# Fitting an antibody to a helical face of Cas2

A surface that mixes oily side chains with charged ones poses a chemical problem. Covering the oily groups releases water, which is favorable, but covering their charged neighbors costs energy unless the binder supplies polar partners. Such a site lies on a helical face of the CRISPR-associated endoribonuclease Cas2 from a Thermoplasmatota archaeon, and the binder here is an antibody Fv. No experiment underlies these structures or binding outcomes; all are computed predictions.

Target sequence: MYVVVVYDADSHEREIIRAILMRRLHWIQNSVFAGEVTQVAAKDLRDSLTKFVQESKVTFWMFDRKPDTFQIGTQDDEESIFM

Starting heavy and light chains: VH: QVQLQESGPGLVKPSETLSLTCTVSGGSISYSDYLWGWIRQPPGKGLEWIGSILLATVTFYNPSLKSRVTISVDTSKNQFSLKMNSMTAADTAVYYCARYGTPLAESPSGRNSFFPGYWGQGTLVTVSS VL: QSALTQPPSVSGAPGQRVAISCTGSSANLDPGEPVHWYQQLPRTAPKLLIYGTNKRPSGVPDRFSGSQSGTSASLVITGLQPEDEADYFCQSFPSSTFRSVFGTGTKVTVL

In silico complex, binder last:
């Protein structure tokens, strides 16, 4: 499965959330991580976040496969243009 | 079963750096998502939390000690360490390492709290010329 | 980074009830945040006695109980026994700071 995680966090929880997500997912942009994971790995991420997160909002978007992705506001490579 | 054991020098000269190591057996520091902490107790006095480390990378320190404390992990040895600079006689204490637990399943208010459930035996560090 | 406040000492005869208060400020003990308690026998490491305000780990007798109201928590020992003579510490973990905070400690003396 493919997972996108978006969060809105305060100062100390932000570092914890980032450290947990970096174990399984790729950094996309500020407060956004994504990657291909198993259902077990996705559950492990959620369980760890539940353990440490009390004041932040963390949202998991779960997909059967990687969704089409388009980014605006940064330099795109040539391959993004020819999609 | 998790076990913790402190090691390091029992005697440190004033102004020098204390270096202590906690060796963990029966569990992994890097793989598990536990808080690992250092706590000290001056002779005849109370407990003082020094700092904690999570996921080998995220550190939290007592503000009164933060300027001279560093906690780190050696993942290959399954150890975490305390370095404390500029030692004085006031730093003479028993130093404990600990693993913090949490009652996740017993938190109906949604509030999680952490408590040192497993402690090392402690090691006395004396600061003396 | 103030400690939680405990009385320096309490005493009681065998079989009596003693209570130990643990009082924080809003900075180190919020209403509804759990308080944990430790027993420390002489020359030993502290041992977890109560967690989550009122829960006993396996092996802790039911004569030890905990409660909390507002920014104040209490440990009660009923049926006081000679082996209960020890130092007792409370501890909180304020979620806003993610820091471990201990109480000043209370010596329990059995008369």
């Amino acid at each position: 499965m493919y997972v996108v995680v978006v969060y809105d966090a305060d100062s100390h929880e932000r570092e914890i959330i980032r450290a947990i997500l970096m174990r399984r997912l790729h950094w996309i942009q500020n407060s956004v991580f994504a990657g291909e994971v198993t259902q077990v790995a996705a559950k492990d991420l959620r369980d760890s976040l539940t353990k440490f997160v009390q004041e932040s909002k963390v949202t998991f978007w779960m997909f059967d496969r990687k969704p089409d992705t388009f980014q605006i506001g940064t330099q795109d490579d040539e391959e993004s243009i020819f999609m | 079963q998790v076990q913790l054991q402190e090691s390091g020098p029992g005697l440190v000269k004033p102004s020098e750096t204390l270096s202590l190591t906690c060796t963990v057996s029966g569990g992994s520091i890097s793989y598990s998502d536990y808080l690992w902490g250092w706590i000290r107790q001056p002779p005849g006095k109370g407990l003082e939390w020094i700092g904690s480390i999570l996921l080998a990378t995220v550190t939290f320190y007592n503000p009164s000690l933060k300027s001279r404390v560093t906690i780190s992990v050696d993942t290959s040895k399954n150890q975490f360490s305390l370095k404390m600079n500029s030692m004085t006689a006031a730093d003479t204490a028993v130093y404990y390492c600990a693993r913090y637990g949490t009652p996740l399943a017993e938190s109906p208010s949604g509030r999680n709290s952490f408590f040192p459930g497993y402690w090392g035996q402690g090691t006395l560090v004396t600061v003396s010329s | 980074q103030s400690a939680l406040t405990q009385p320096p000492s309490v005493s009681g005869a065998p079989g009596q009830r003693v209570a130990i208060s643990c009082t924080g400020s809003s900075a180190n003990l919020d209403p509804g945040e759990p308080v944990h308690w430790y027993q420390q026998l002489p020359r030993t490491a502290p041992k977890l006695l109560i967690y989550g305000t009122n829960k006993r780990p396996s092996g802790v007798p039911d004569r030890f109980s905990g409660s909390q109201s507002g920014t104040s928590a209490s440990l009660v020992i009923t049926g006081l026994q000679p082996e209960d003579e020890a130092d007792y510490f409370c501890q909180s973990f304020p979620s806003s700071t993610f820091r471990s905070v201990f109480g000043t400690g209370t010596k329990v003396t059995v008369l």

Numbering runs sequentially along each chain and follows no antibody scheme. Binder residues are marked heavy or light.

At the start, heavy CDR2 lies over target Ile16, Ala19 and Ile20, while heavy CDR1 and CDR3 gather around target Lys51 and Phe52. Light CDR3 reaches target His12, Ile16 and Phe52. Each variant is built on the running best, initially this design, and compared with it.

## The rim near target Arg23, and contacts across the site

The first variant combines heavy Y31F and heavy G110D. Heavy Tyr31 only grazes target Arg23, and heavy Gly110 has no lasting contact. Predicted affinity declines from the running best. The phenylalanine still just brushes target Arg23, and the aspartate finds no partner. Nearby, heavy Asp33 and Leu104 lose contacts with target Lys51. Replacing a flexible glycine may reshape CDR3, but the two mutations cannot be judged separately.

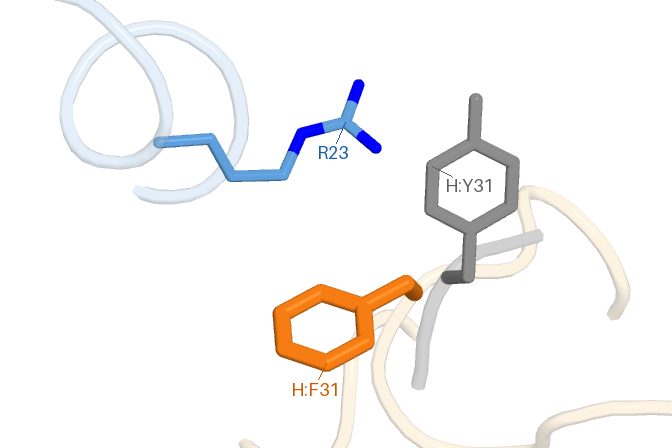
Heavy Y31F beside target Arg23, with the old side chain gray, the new one orange and the target blue. The close-ups each come from a single predicted structure, whose polar contacts are dashed; the discussion ignores those that don't recur across predictions.

Heavy Y31N comes with heavy F114I, which replaces a ring resting against target Phe52. The models point to a probable impairment. The isoleucine keeps that contact, the asparagine loses touch with the target, and heavy Asp33 gives up its salt bridge to target Lys51 and its hydrogen bond to target Ser48. Those polar losses may outweigh a new contact between heavy Leu35 and target Phe52.

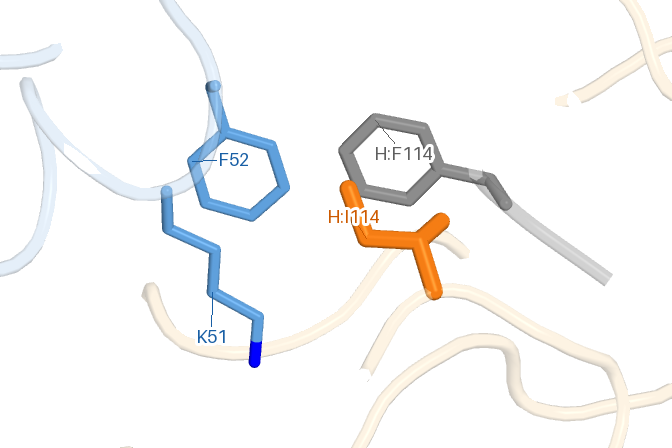
Heavy F114I with target Lys51 and Phe52.

Heavy Y31R changes the same rim tyrosine, alongside light S95E. Light Ser95 has a backbone hydrogen bond with target His12. The prediction is a large regression from the running best. This variant cannot be placed on the target reliably, so its contacts are unknown. Repulsion is one possibility, since the arginine would sit near target Arg23 and the glutamate near target Glu13 and Glu55.

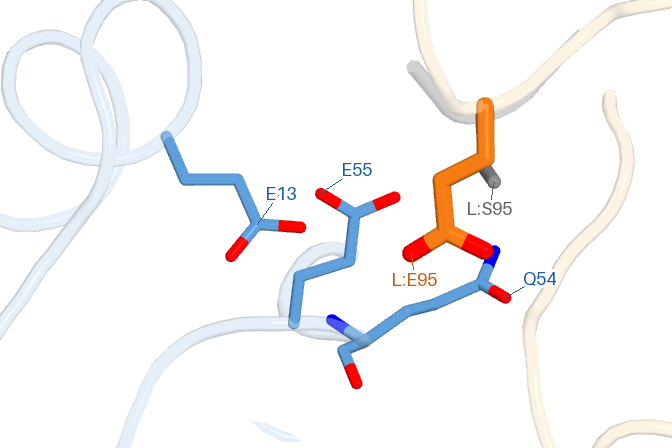
Light S95E with target Glu13, Gln54 and Glu55, the variant laid onto the earlier design's pose.

## Heavy CDR3 and the end of the target helix

Heavy R111S shortens a side chain that lies against target Gln54, in the loop just past the helix. The predicted change in binding is a decrease. Serine hardly reaches the glutamine, and neighboring heavy Asn112 loses its backbone hydrogen bond to it. Because this mutation comes alone, the cost belongs to it. Arginine's length probably helps hold CDR3 against the target loop.

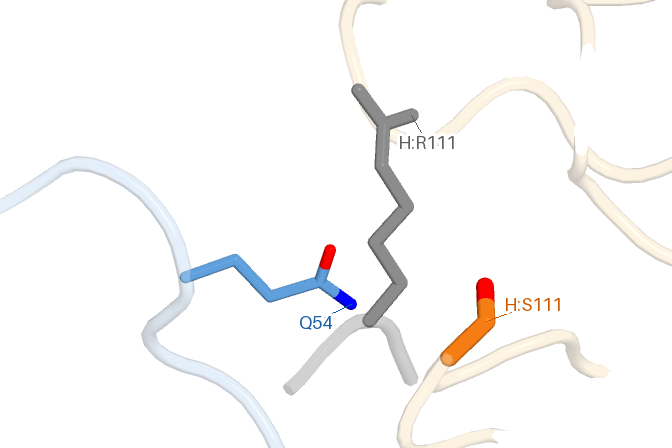
Heavy R111S with target Gln54.

Heavy G110L replaces the uninvolved glycine, while light F98Y adds a hydroxyl to a ring touching target His12, Ile16 and Phe52. Together they should make binding weaker, according to the models. The tyrosine keeps the ring's contacts, and the leucine's backbone hydrogen-bonds to target Gln54. However, heavy Asn112 loses its hydrogen bonds to target Thr50 and Gln54, and heavy Asp33 loses its salt bridge. Both replacements of heavy Gly110 thus accompany a disturbed heavy Asn112, hinting that the loop depends on glycine's freedom, though neither is tested alone.

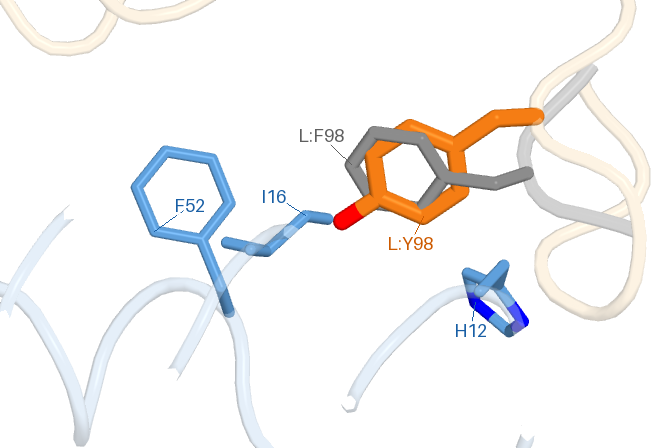
Light F98Y with target His12, Ile16 and Phe52.

Heavy F114H swaps the ring against target Phe52 for a smaller, polar one. Predicted affinity improves on the running best, and the mutation is carried forward. Histidine keeps the contact, heavy Leu35 joins it on target Phe52, and heavy Arg111 forms a salt bridge with target Glu55. The heavy Leu35 contact also appears in the F114I variant, so it is not a sufficient explanation. Histidine may suit this border between oily and polar surfaces because it is flat and can also hydrogen-bond.

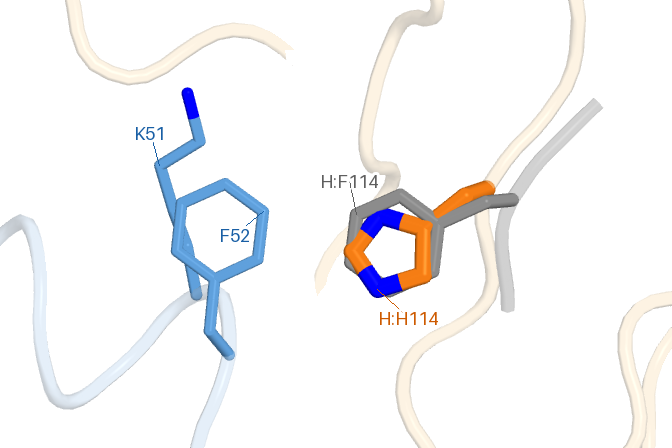
Heavy F114H with target Lys51 and Phe52.

## The hydrophobic patch and target Lys51

Heavy L55Y and T57G alter CDR2 together. The leucine nestles against target Ala19, Ile20 and Arg23, while the threonine skims target Ala19. The models indicate a probable severe impairment. Tyrosine retains only target Arg23, and glycine has no persistent contact. A long, flat ring may fit poorly where branched leucine sits, and glycine could also loosen the loop.

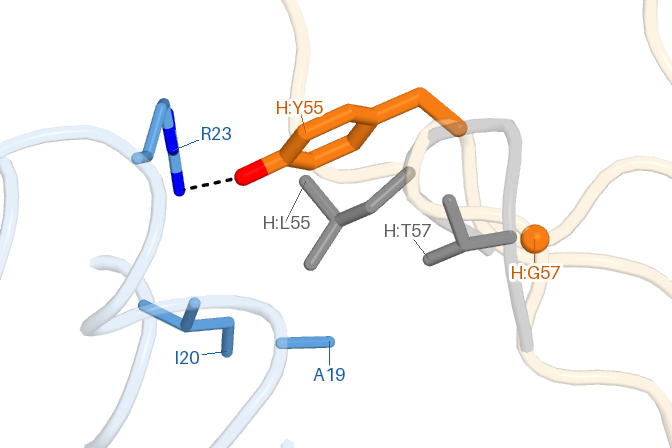
Heavy L55Y and T57G with target Ala19, Ile20 and Arg23.

The next variant pairs heavy T102V with light F98Y. In the running best, heavy Thr102 rests against target Lys51, and light Phe98 against target His12 and Ile16. A large regression is predicted. Valine keeps the lysine contact, and tyrosine reaches target Phe52 and hydrogen-bonds to its backbone. Meanwhile heavy Leu35 leaves target Phe52, and heavy Asp33 loses its backbone hydrogen bond with target Lys51. A new hydrogen bond evidently need not pay for disruption elsewhere.

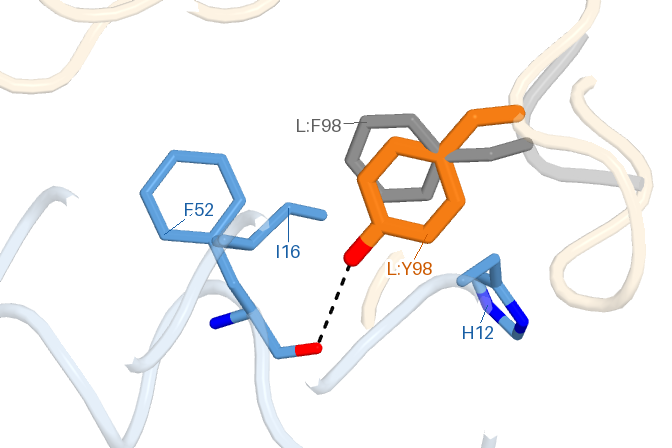
Light F98Y with target His12, Ile16 and Phe52.

Heavy D33V replaces a residue that hydrogen-bonds to target Ser48, forms a salt bridge and a backbone hydrogen bond with target Lys51, and touches target Phe52. Predicted binding shows a large decrease. No trustworthy placement of the variant emerges. Valine offers neither charge nor side-chain hydrogen bonds, so the likely reason is that this basic part of the target loses a partner that orients the antibody.

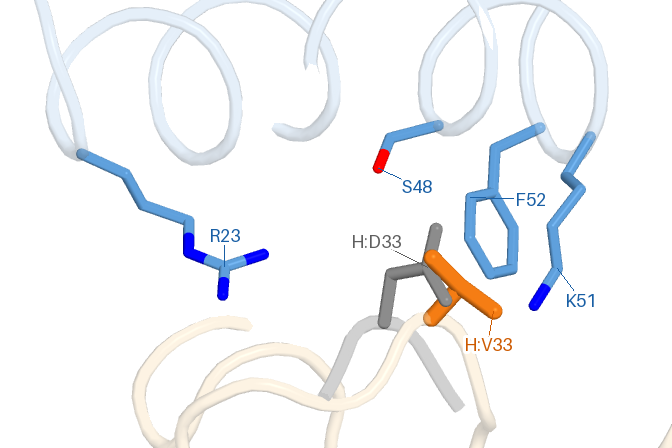
Heavy D33V with target Arg23, Ser48, Lys51 and Phe52, the variant laid onto the earlier design's pose.

## The edges of heavy CDR1 and the CDR3 loops

Heavy S30Q and Y34A change residues that make only glancing contact with target Arg23 and Lys51, respectively. Adding them should leave predicted binding about the same, and they are not kept. Neither new side chain settles against the target. Even removing a large ring has little net effect here, probably because it covers so little of the target.

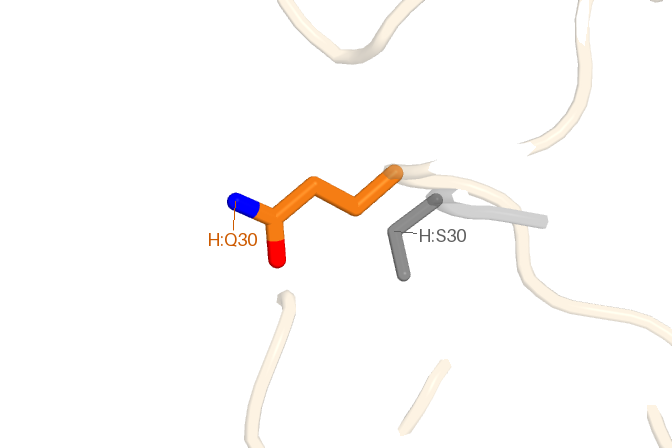
Heavy S30Q, with no target residue close enough to be drawn.

Heavy T102V, at the contact with target Lys51, now accompanies light F98W, which enlarges the ring against target His12 and Ile16. Predicted affinity declines sharply from the running best. Tryptophan extends to target Phe52, but heavy Leu35 again loses that residue, and valine scarcely meets the lysine. The bigger ring may displace existing contacts as it makes its own.

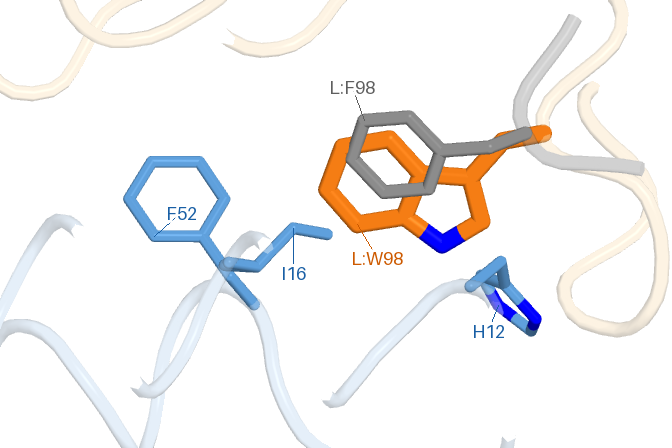
Light F98W with target His12, Ile16 and Phe52.

Heavy L104Q replaces a leucine lying against target Thr50 and Lys51, and heavy R111H replaces the arginine paired with target Glu55. The modelled result is a probable impairment. Glutamine drifts out of contact, histidine only brushes target Gln54, and heavy Thr102 loses target Lys51. As with serine, a shorter residue at heavy 111 seems to lack reach. The leucine's loss may also matter, since lysine's long hydrocarbon stem is a useful nonpolar surface.

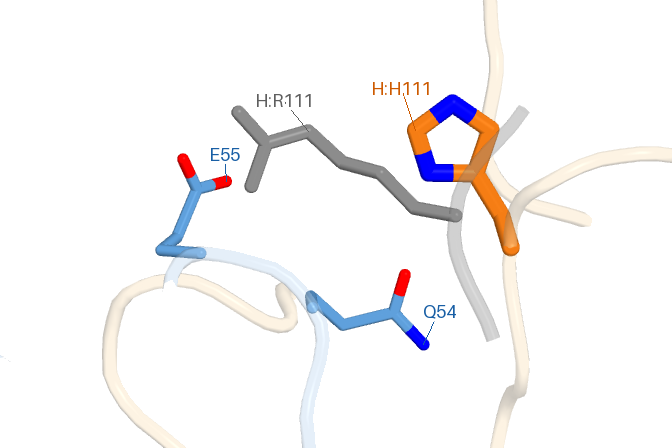
Heavy R111H with target Gln54 and Glu55.

Heavy T102V then comes alone, exchanging a hydroxyl for a methyl group in the side chain against target Lys51. The prediction is a regression from the running best. Valine makes only faint contact, and heavy Arg111 loses its salt bridge, although heavy Asn112 and His114 gain contacts with the lysine. The two side chains have similar shapes, so threonine's polarity probably matters. This cost is smaller than in either paired variant, suggesting that the light 98 mutations add to the harm in those combinations.

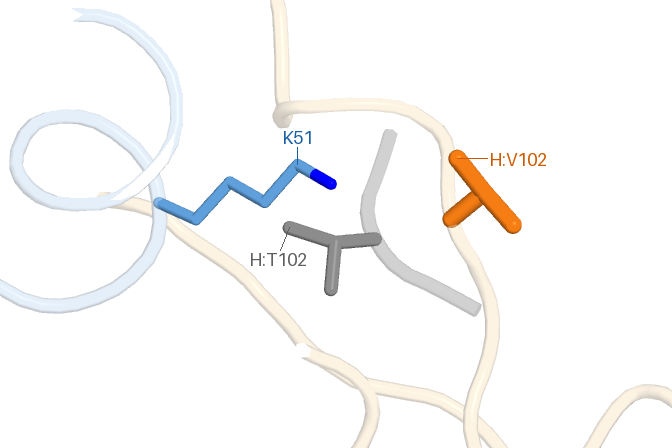
Heavy T102V with target Lys51, the old binder laid onto the new pose.

## Heavy CDR2 along the helix bearing target Ala19

Heavy A56P is paired with light F98Y. The alanine has no regular contact with the target, while the phenylalanine touches target His12 and Ile16. The predicted change in binding is an increase, and both mutations enter the running best. Proline fits against target Ala19, Met22 and Arg23. Tyrosine lies against target Ile16 and Phe52 and hydrogen-bonds to the latter's backbone.

Heavy CDR1 also rearranges. Heavy Ser32 gains hydrogen bonds to target Arg23 and Asp44, while heavy Asp33 leaves target Lys51 and meets target Ile20. Proline may stiffen CDR2 while covering more of the helix. Since light F98Y also appears in losing variants, proline is a tempting explanation, but no variant isolates either mutation.

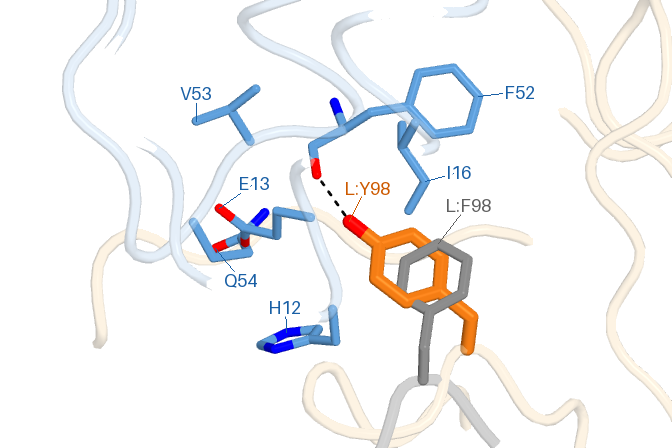
Light F98Y with target His12, Glu13, Ile16, Phe52, Val53 and Gln54.

Heavy L54Y enlarges a leucine seated between target Ile16 and Phe52. The models say it should make binding much weaker. Tyrosine keeps those contacts, adds target Ala19 and Ile20, and hydrogen-bonds to target Arg23. Yet heavy Ser30 loses its backbone hydrogen bond to that arginine, heavy Ser32 loses target Asp44, and heavy Asp33 returns from target Ile20 to Lys51. The ring probably crowds CDR1 out of position, so a better-connected residue can still make a poorer interface.

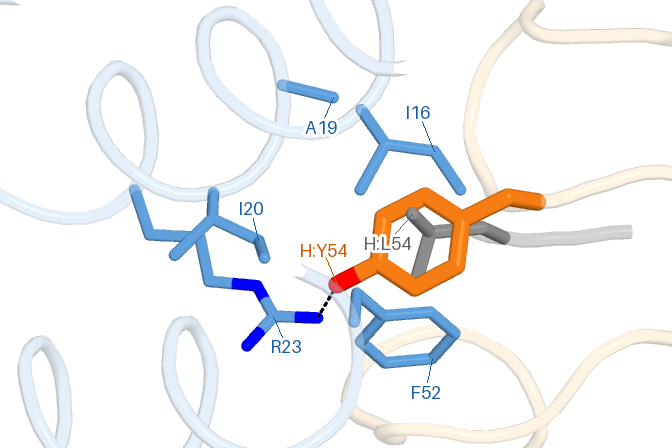
Heavy L54Y with target Ile16, Ala19, Ile20, Arg23 and Phe52.

## What this target wants from a binder

The best design carries heavy A56P, heavy F114H and light F98Y. It is predicted to bind far better than the start, with a confidently modelled interface.

Final heavy and light chains: VH: QVQLQESGPGLVKPSETLSLTCTVSGGSISYSDYLWGWIRQPPGKGLEWIGSILLPTVTFYNPSLKSRVTISVDTSKNQFSLKMNSMTAADTAVYYCARYGTPLAESPSGRNSHFPGYWGQGTLVTVSS VL: QSALTQPPSVSGAPGQRVAISCTGSSANLDPGEPVHWYQQLPRTAPKLLIYGTNKRPSGVPDRFSGSQSGTSASLVITGLQPEDEADYFCQSFPSSTYRSVFGTGTKVTVL

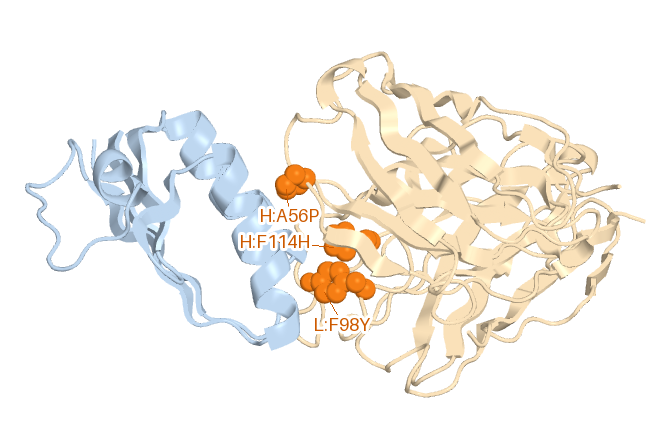
The whole final complex, with the target pale blue, the binder pale orange and side chains that differ from the start as orange spheres.

The predictions favor a closely fitted cover for target Ile16 and Phe52, supplied by heavy Leu35, Leu54, Phe60 and His114 and light Tyr98. They favor leucine at heavy 54 and 55, and a small polar ring at heavy 114. Heavy Pro56 against target Ala19, Met22 and Arg23 is supported only together with light Tyr98.

Around that patch, they favor an acidic residue at heavy 33. In the final model this aspartate hydrogen-bonds to target Ser48 and forms salt bridges with target Arg23 and Arg24, despite the like charge of nearby target Asp44. Heavy Thr102 and Leu104 flank target Lys51, heavy Asn112 and His114 hydrogen-bond to the target backbone, and the long heavy Arg111 reaches target Gln54.

The predictions argue against valine at heavy 33 or 102, shorter side chains at heavy 111, and tyrosine at heavy 54. Paired variants also caution against tyrosine at heavy 55, replacing heavy Gly110, and placing like charges near the rim. Overall, they favor side chains that fit the helices while preserving the surrounding polar contacts.